Shaping a minibinder against phosphomannomutase

A phenylalanine ring sits on a helix of a Bacillota phosphomannomutase, in a patch that mixes nonpolar side chains with acidic ones. That patch is where our 68-residue helical minibinder starts out. All structures and binding outcomes here are predictions, with no measured affinities behind them.

The target sequence: MQYRDTGRNSKCTPESWNKARKELIDAIVCMGYPEEFGEMIARNLRSEKMMRRMTAYLFSAKPRTAEEIADEMLALMSDRERWIAKKESEQANARYNEFLNGRSEEESK

The starting binder: MISEEEKKAIRKIIEELYEMLEELKKIVKRLLKEASDPEERKEIRALYYIIALEIIIQIRLLERYLNN

Predicted structure:
């Protein structure tokens, strides 16, 4: 067997990884932050999947501060979110589990 | 198990990290006043966000430690 059978890595290829990285960095720059900030966020997230989720967060939540961006980056890196996501796909108690994590309004300034 | 003395020390470190962030903002503001070259100003802003991100990460890690 001389071939490395890697045909199933099309979603996790260097090309798709670089595209996800570029899209994340472009989103950060579009929000007015330096490219280097986006590069650091991408480096901390590491994986294509986490970078795509971060990009989606940026478009939907439109965070107003670097601290909010850092907070979501750290939340995506959390092992607890990985564990929850690994539970059955239809255990999509994301709303229910977000209730366990959702204390944002409790901080009530 | 974290003692009350240990918690107090950690809270002080967090406060010092917030103070470092404020001091960083002052330094960057001064550097931007002195830099007239647009490319130099971009580099100064980039340095700010890189360092600020590291400080914020440290603060959040310590806060998580207090909550265990």
């Amino acid at each position: 067997m001389q071939y490395r059978d890697t045909g199933r890595n099309s979603k996790c290829t260097p090309e798709s990884w670089n595209k996800a990285r570029k899209e994340l960095i472009d989103a950060i720059v579009c929000m007015g932050y330096p490219e280097e900030f986006g590069e650091m966020i991408a480096r901390n997230l590491r994986s294509e999947k986490m970078m795509r989720r971060m990009t989606a967060y940026l478009f939907s939540a439109k965070p107003r501060t670097a601290e909010e961006i850092a907070d979501e980056m750290l939340a995506l890196m959390s092992d607890r979110e990985r564990w929850i996501a690994k539970k059955e796909s239809e255990q999509a108690n994301a709303r229910y589990n977000e209730f366990l994590n959702g204390r944002s309004e409790e901080e009530s300034k | 198990m974290i003692s009350e003395e240990e918690k107090k020390a950690i809270r002080k470190i967090i406060e010092e990290l917030y103070e470092m962030l404020e001091e960083l903002k002052k330094i960057v503001k001064r550097l931007l006043k002195e830099a007239s070259d647009p490319e130099e100003r971009k580099e100064i802003r980039a340095l700010y966000y890189i360092i600020a991100l590291e400080i914020i990460i440290q603060i959040r890690l310590l806060e998580r430690y207090l909550n265990n």

Binder residues are spelled out in full below, while three-letter names belong to the target. Initially the binder relies on its second helix: tyrosine 49 and leucine 53 meet Phe37, isoleucines 50, 56 and 57 pack nearby, and arginine 60 pairs with Asp71. Each candidate is made from, and compared with, the current lead, which at first is this design.

What happens with arginine 45 to glutamate, tyrosine 49 to alanine and isoleucine 57 to glutamine, all on the second helix?

Result: The candidate is predicted to bind far worse, and has no reliable placement. Alanine removes a ring that lay against Tyr33, Pro34, Phe37 and Ala66, while glutamine puts a polar group where isoleucine met Met73 and Leu74. The swaps' individual effects cannot be separated.

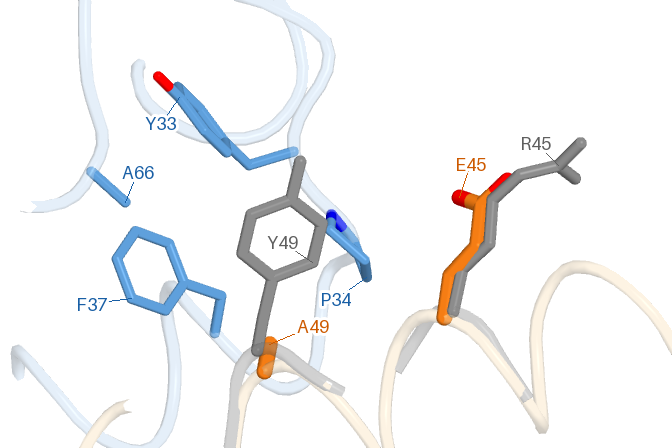
Tyrosine 49 to alanine and arginine 45 to glutamate on the earlier pose, with old side chains gray, new ones orange and target Tyr33, Pro34, Phe37 and Ala66 blue. Here and below, any dashes link polar atoms that lie close in one sampled model; a bond that most other predictions lack is treated as absent in the text.

What about arginine 60 to proline?

Result: Expected affinity falls sharply, with no clear binding arrangement. Proline cannot reproduce the salt bridge to Asp71, and it may also distort the helix beside Leu74.

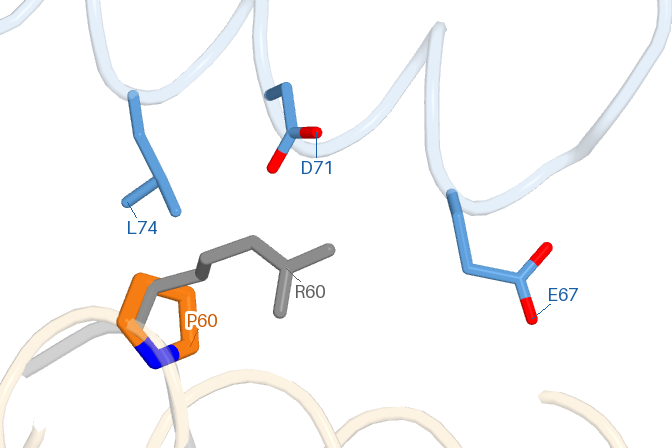
Arginine 60 to proline on the earlier pose, near Glu67, Asp71 and Leu74.

How does tyrosine 49 to valine fare?

Result: The modelled interface deteriorates badly, leaving the binder's position uncertain. Valine is hydrophobic, but probably too short to span the surface from Tyr33 to Ala66 as the ring does.

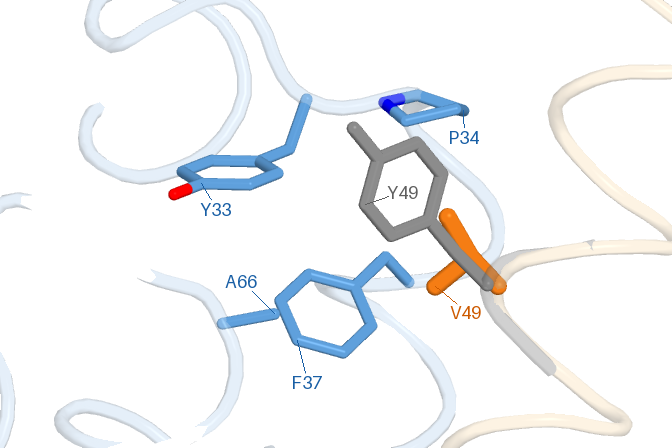
Tyrosine 49 to valine on the earlier pose, beside Tyr33, Pro34, Phe37 and Ala66.

One turn along, what does leucine 53 to tyrosine do?

Result: Predicted binding is much worse, and no dependable pose emerges. Leucine fits against Phe37 and Ala70, where a rigid ring with a polar tip may lack room.

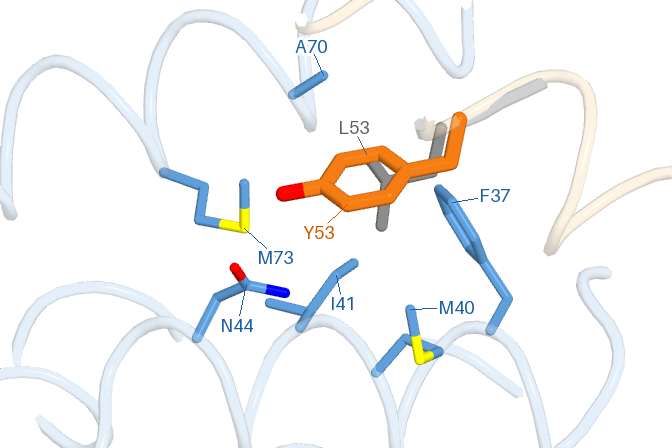
Leucine 53 to tyrosine on the earlier pose, among Phe37, Met40, Ala70 and Met73.

What comes of alanine 46 to lysine, isoleucine 57 to valine and arginine 60 to lysine?

Result: Together they are expected to reduce affinity. The binder shifts and lysine 46 gains a salt bridge to Glu36, but the bridge to Asp71 disappears and valine only grazes Met73 and Leu74. The losses seem to outweigh the gain.

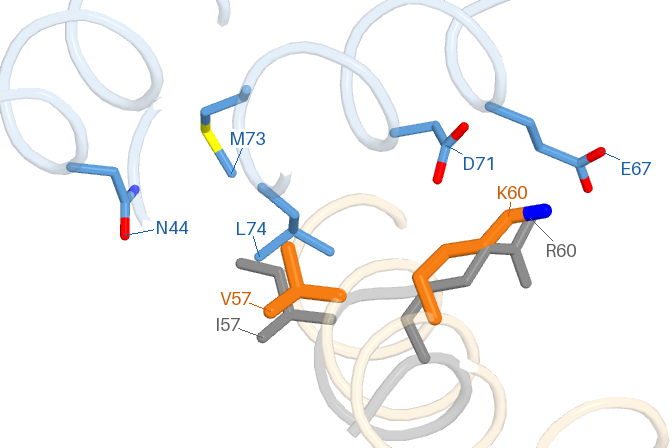
Arginine 60 to lysine and isoleucine 57 to valine, near Asp71, Met73 and Leu74.

And arginine 45 to methionine, isoleucine 56 to asparagine and arginine 60 to asparagine?

Result: This candidate is predicted to bind far worse and cannot be placed with confidence. Short, polar asparagines probably replace neither isoleucine's packing against Glu67 nor arginine's charge pairing with Asp71, though no swap is isolated here.

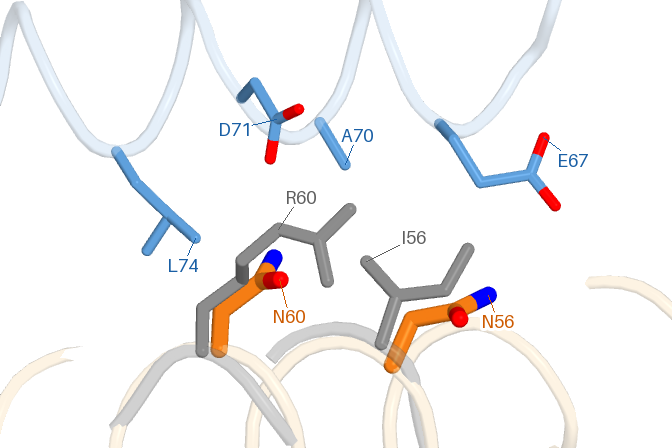
Arginine 60 and isoleucine 56, each to asparagine, on the earlier pose near Glu67 and Asp71.

What does alanine 52 to leucine do, midway along the second helix?

Result: The modelled interface improves greatly, and this becomes the current lead. Alanine had no consistent partner, whereas leucine reaches Ala66. The binder also moves, bringing leucine 53 against Met40 and Met73 and pairing lysine 25 with Glu67, so part of the benefit may be indirect.

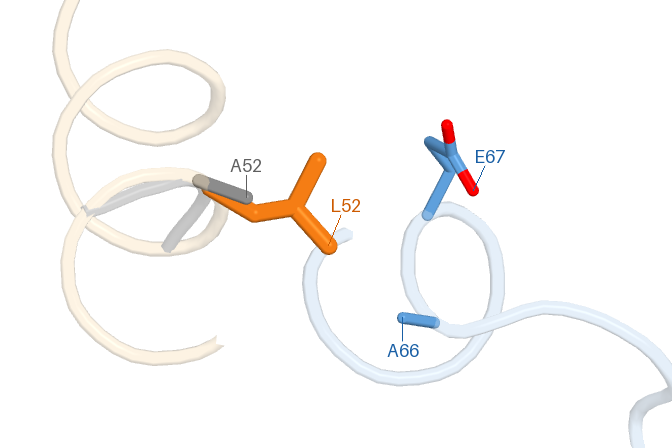
Alanine 52 to leucine beside Ala66 and Glu67, with the old binder overlaid on the new pose.

On the first helix, how does glutamate 15 to lysine fare?

Result: It is predicted to bind worse. Neither side chain holds a contact with the target, so the contacts leave this unexplained.

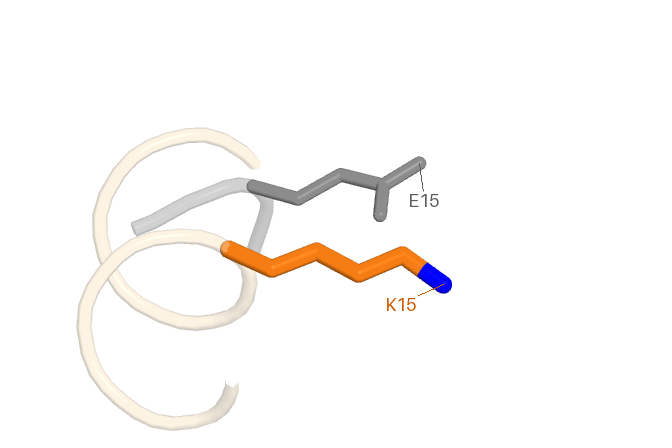
Glutamate 15 to lysine, with no target residue close enough to draw.

What about leucine 21 to lysine on the first helix, with leucine 47 to aspartate and leucine 61 to phenylalanine on the second?

Result: The trio is expected to enhance affinity greatly, and all three join leucine 52 in the current lead. The replaced leucines made little or no contact. Now lysine 21 forms a salt bridge with Glu67, aspartate 47 meets Phe99 and pairs with Arg103, and phenylalanine 61 lies against Arg82, Trp83 and Lys86.

As the binder resettles, methionine 20 reaches Tyr96, and leucine 24 reaches Tyr96 and Phe99, while lysine 25 and leucine 52 lose their recent contacts. Matched charges and broader packing plausibly both help, but no single swap can take the credit.

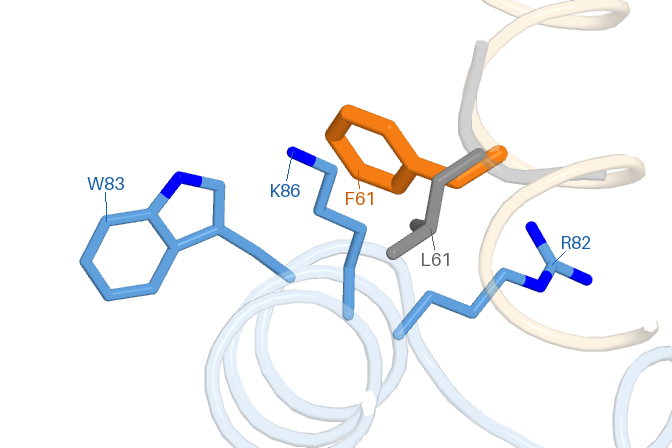
Leucine 61 to phenylalanine beside Arg82, Trp83 and Lys86, with the old binder overlaid on the new pose.

Near the second helix's end, what does arginine 64 to methionine do?

Result: The modelled interface deteriorates. Arginine pairs with Asp79, although it also sits near the positive Arg82. Methionine engages neither.

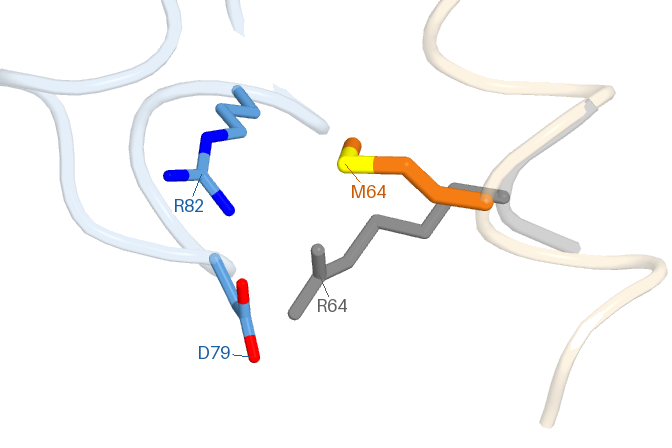
Arginine 64 to methionine, near Asp79 and Arg82.

What follows from aspartate 47 to asparagine, isoleucine 51 to leucine and isoleucine 57 to proline?

Result: Predicted binding is far worse. Position 47 loses its Arg103 bridge, position 51 leaves Arg95, Tyr96 and Phe99, and proline touches Leu74 instead of Met73, Ala85 and Ser89. Methionine 20 and leucine 24 also disengage. A proline-distorted helix could contribute, as could the missing charge.

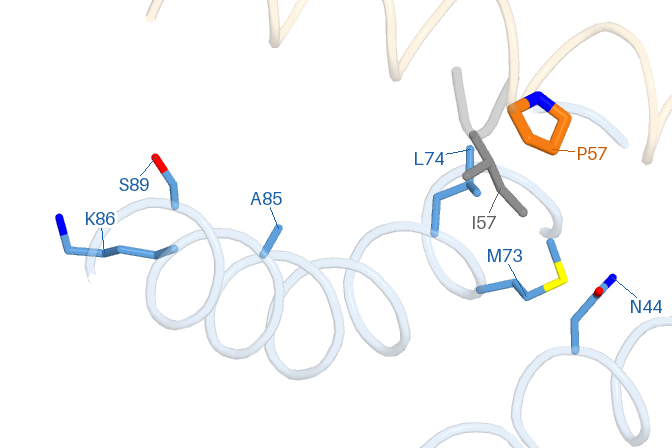
Isoleucine 57 to proline, among Met73, Leu74, Ala85 and Ser89.

How about isoleucine 27 to glutamate, alanine 46 to phenylalanine and leucine 53 to glutamine?

Result: Expected affinity drops steeply, with no trustworthy pose. Polar groups replace side chains that packed against Leu100 and against Phe37, Met40 and Ala70, while the new ring may crowd Glu36. Any of these could matter.

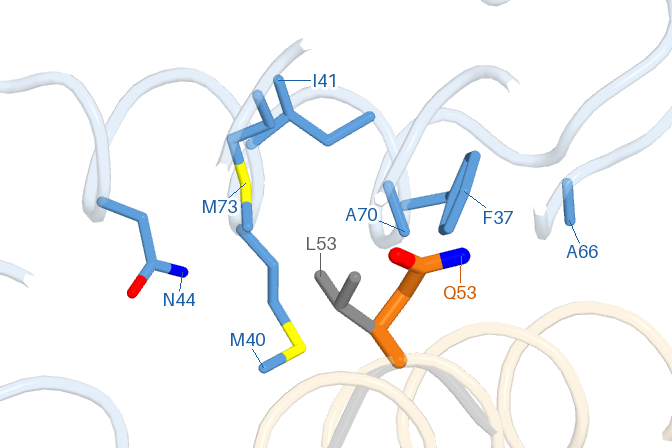
Leucine 53 to glutamine on the earlier pose, among Phe37, Met40 and Ala70.

What happens with phenylalanine 61 to valine?

Result: Predicted binding is about the same, and the current lead stays. Valine still touches Arg82, Trp83 and Lys86, and isoleucine 57 and leucine 62 pick up extra packing. An aromatic ring appears optional here.

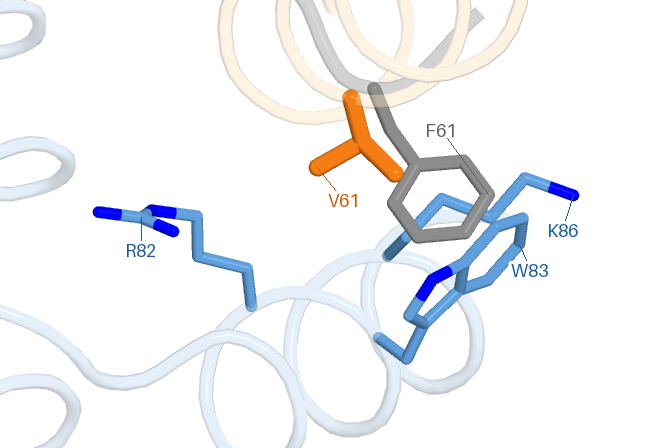
Phenylalanine 61 to valine, beside Arg82, Trp83 and Lys86.

And arginine 64 to serine?

Result: Expected affinity is essentially unchanged, and the swap is not kept. Serine gives up the Asp79 bridge just as methionine did, so that loss alone cannot explain methionine's poorer showing. The contacts do not tell the two apart.

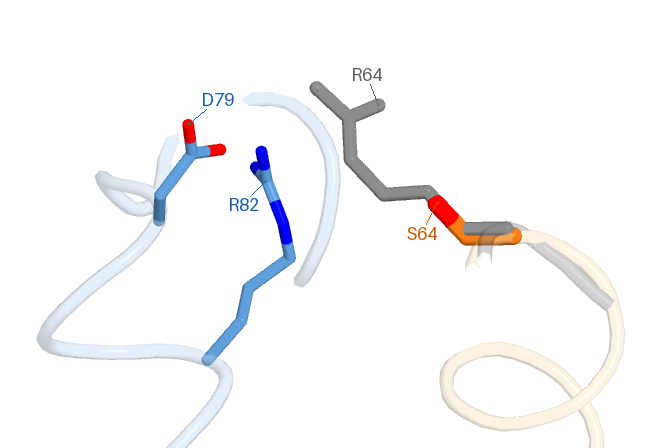
Arginine 64 to serine, near Asp79 and Arg82.

Back on the first helix, what does methionine 20 to alanine do?

Result: The modelled interface deteriorates severely. The contact with Tyr96 goes, the binder shifts, and leucine 24 and isoleucine 27 let go of Tyr96, Phe99 and Leu100. Methionine's long side chain seems to anchor this stretch.

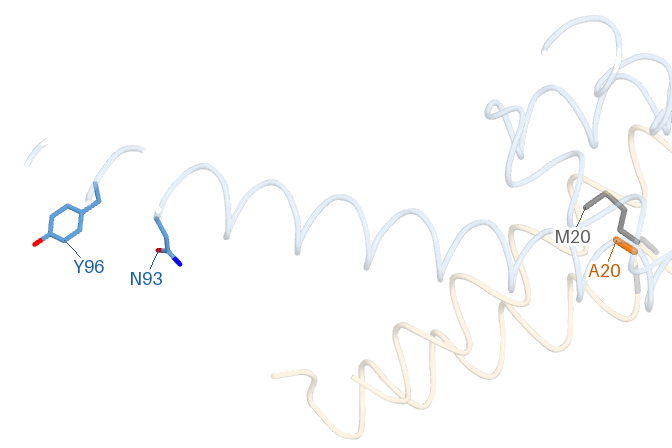
Methionine 20 to alanine, near Asn93 and Tyr96.

What comes of arginine 45 to tyrosine, leucine 53 to methionine and leucine 62 to tyrosine?

Result: Predicted binding holds level, leaving the current lead in place. Methionine keeps leucine's partners and adds Ile41 and Met73, and tyrosine 62 hydrogen-bonds to Lys86 and Glu90. However, position 45 loses its hydrogen bond to the Gly32 backbone, and some packing against Arg95 disappears. Gains and losses may cancel.

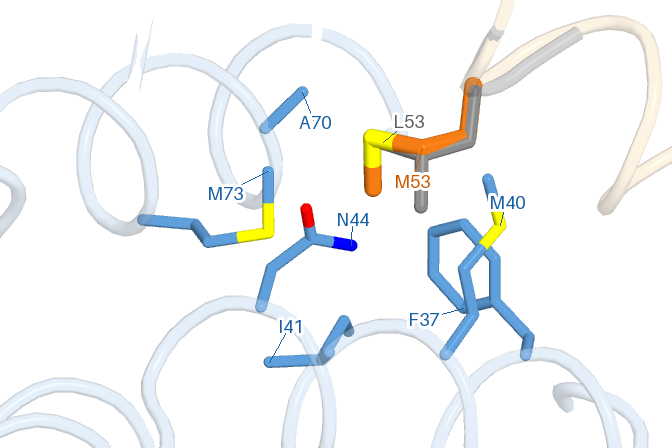
Leucine 53 to methionine, among Phe37, Met40, Ile41, Ala70 and Met73.

How does arginine 60 to glutamine fare?

Result: It is expected to reduce affinity greatly. Glutamine touches Leu74 and Met77 but lacks the charge to bridge to Asp71. The shifted binder gains contacts around Ala66 and Glu67, yet loses packing against Tyr96 and the salt bridge from lysine 21. Arginine may therefore help set the overall orientation.

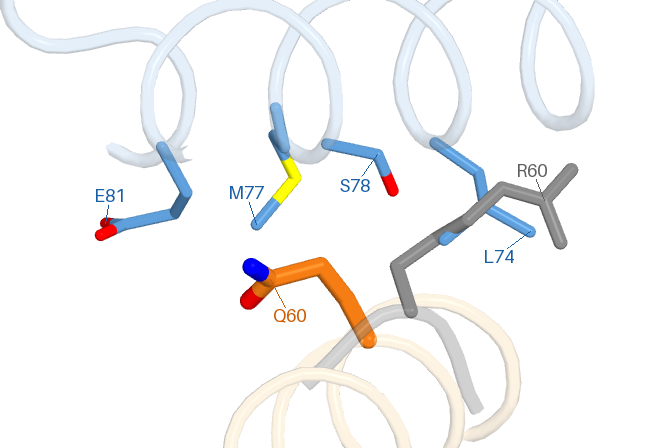
Arginine 60 to glutamine near Leu74 and Met77, with the old binder overlaid on the new pose.

What about arginine 45 to alanine, isoleucine 56 to alanine and isoleucine 57 to valine?

Result: The candidate is predicted to bind much worse, with no convincing placement. Each swap shortens a contacting side chain, probably thinning the interface at Pro34, Ala70 and Met73 all at once.

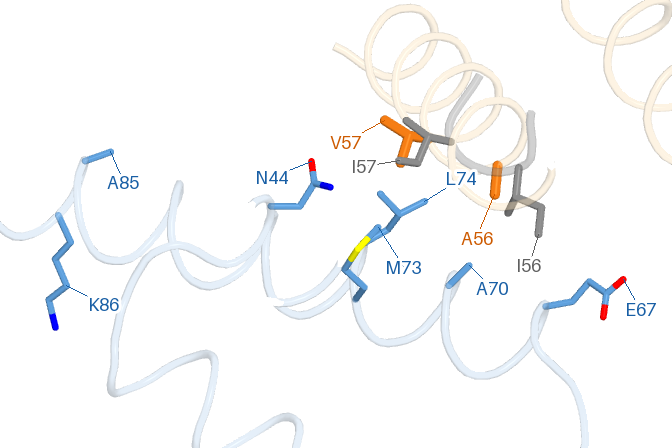
Isoleucine 57 to valine and isoleucine 56 to alanine, near Glu67, Ala70, Met73 and Ala85.

What does methionine 20 to glutamate do?

Result: Modelled binding is far worse. As with alanine, the binder moves and positions 20, 24 and 27 lose their packing. Glutamate has more reach than alanine, which suggests that nonpolar character also matters beside Tyr96.

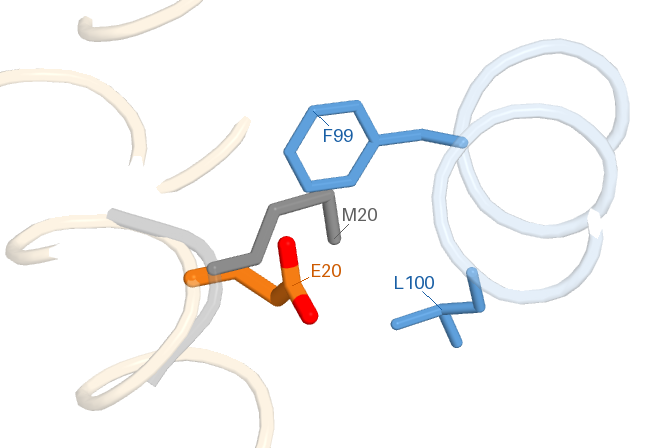
Methionine 20 to glutamate near Phe99 and Leu100, with the old binder overlaid on the new pose.

The best design overall carries leucine 21 to lysine, leucine 47 to aspartate, alanine 52 to leucine and leucine 61 to phenylalanine. It is predicted to bind far better than the start, with a confidently modelled interface.

Its sequence: MISEEEKKAIRKIIEELYEMKEELKKIVKRLLKEASDPEERKEIRADYYIILLEIIIQIRFLERYLNN

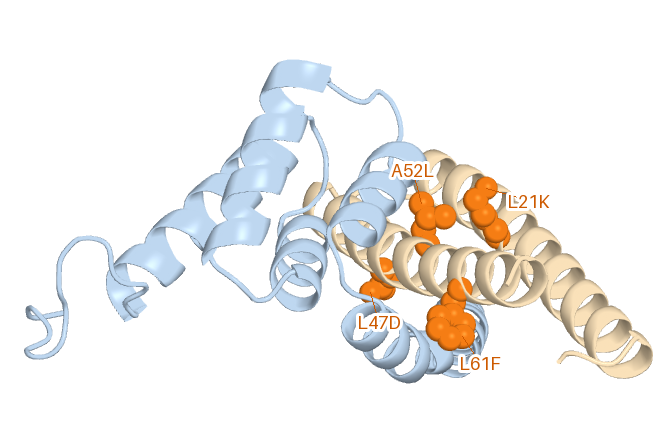
The final complex, with the target pale blue, the binder pale orange and side chains that differ from the start as orange spheres.

For this target, the predictions favor a hydrophobic stripe on the binder's second helix: tyrosine 49 against Phe37, leucine or perhaps methionine at 53, and isoleucines at 56 and 57, though those two change only in combinations. Leucine is preferred to alanine at 52, even if its own contact does not persist. On the first helix, a long nonpolar residue at 20, with leucine 24 and isoleucine 27, covers Tyr96, Phe99 and Leu100.

Around this packing they favor matched charges, most clearly arginine 60 opposite Asp71, with lysine 21 facing Glu67 and aspartate 47 facing Arg103. Position 61 accepts phenylalanine or valine, and 64 accepts arginine or serine more readily than methionine. They argue against prolines in the second helix, shrinking position 49, tyrosine at 53, alanine or glutamate at 20, and giving up arginine 60.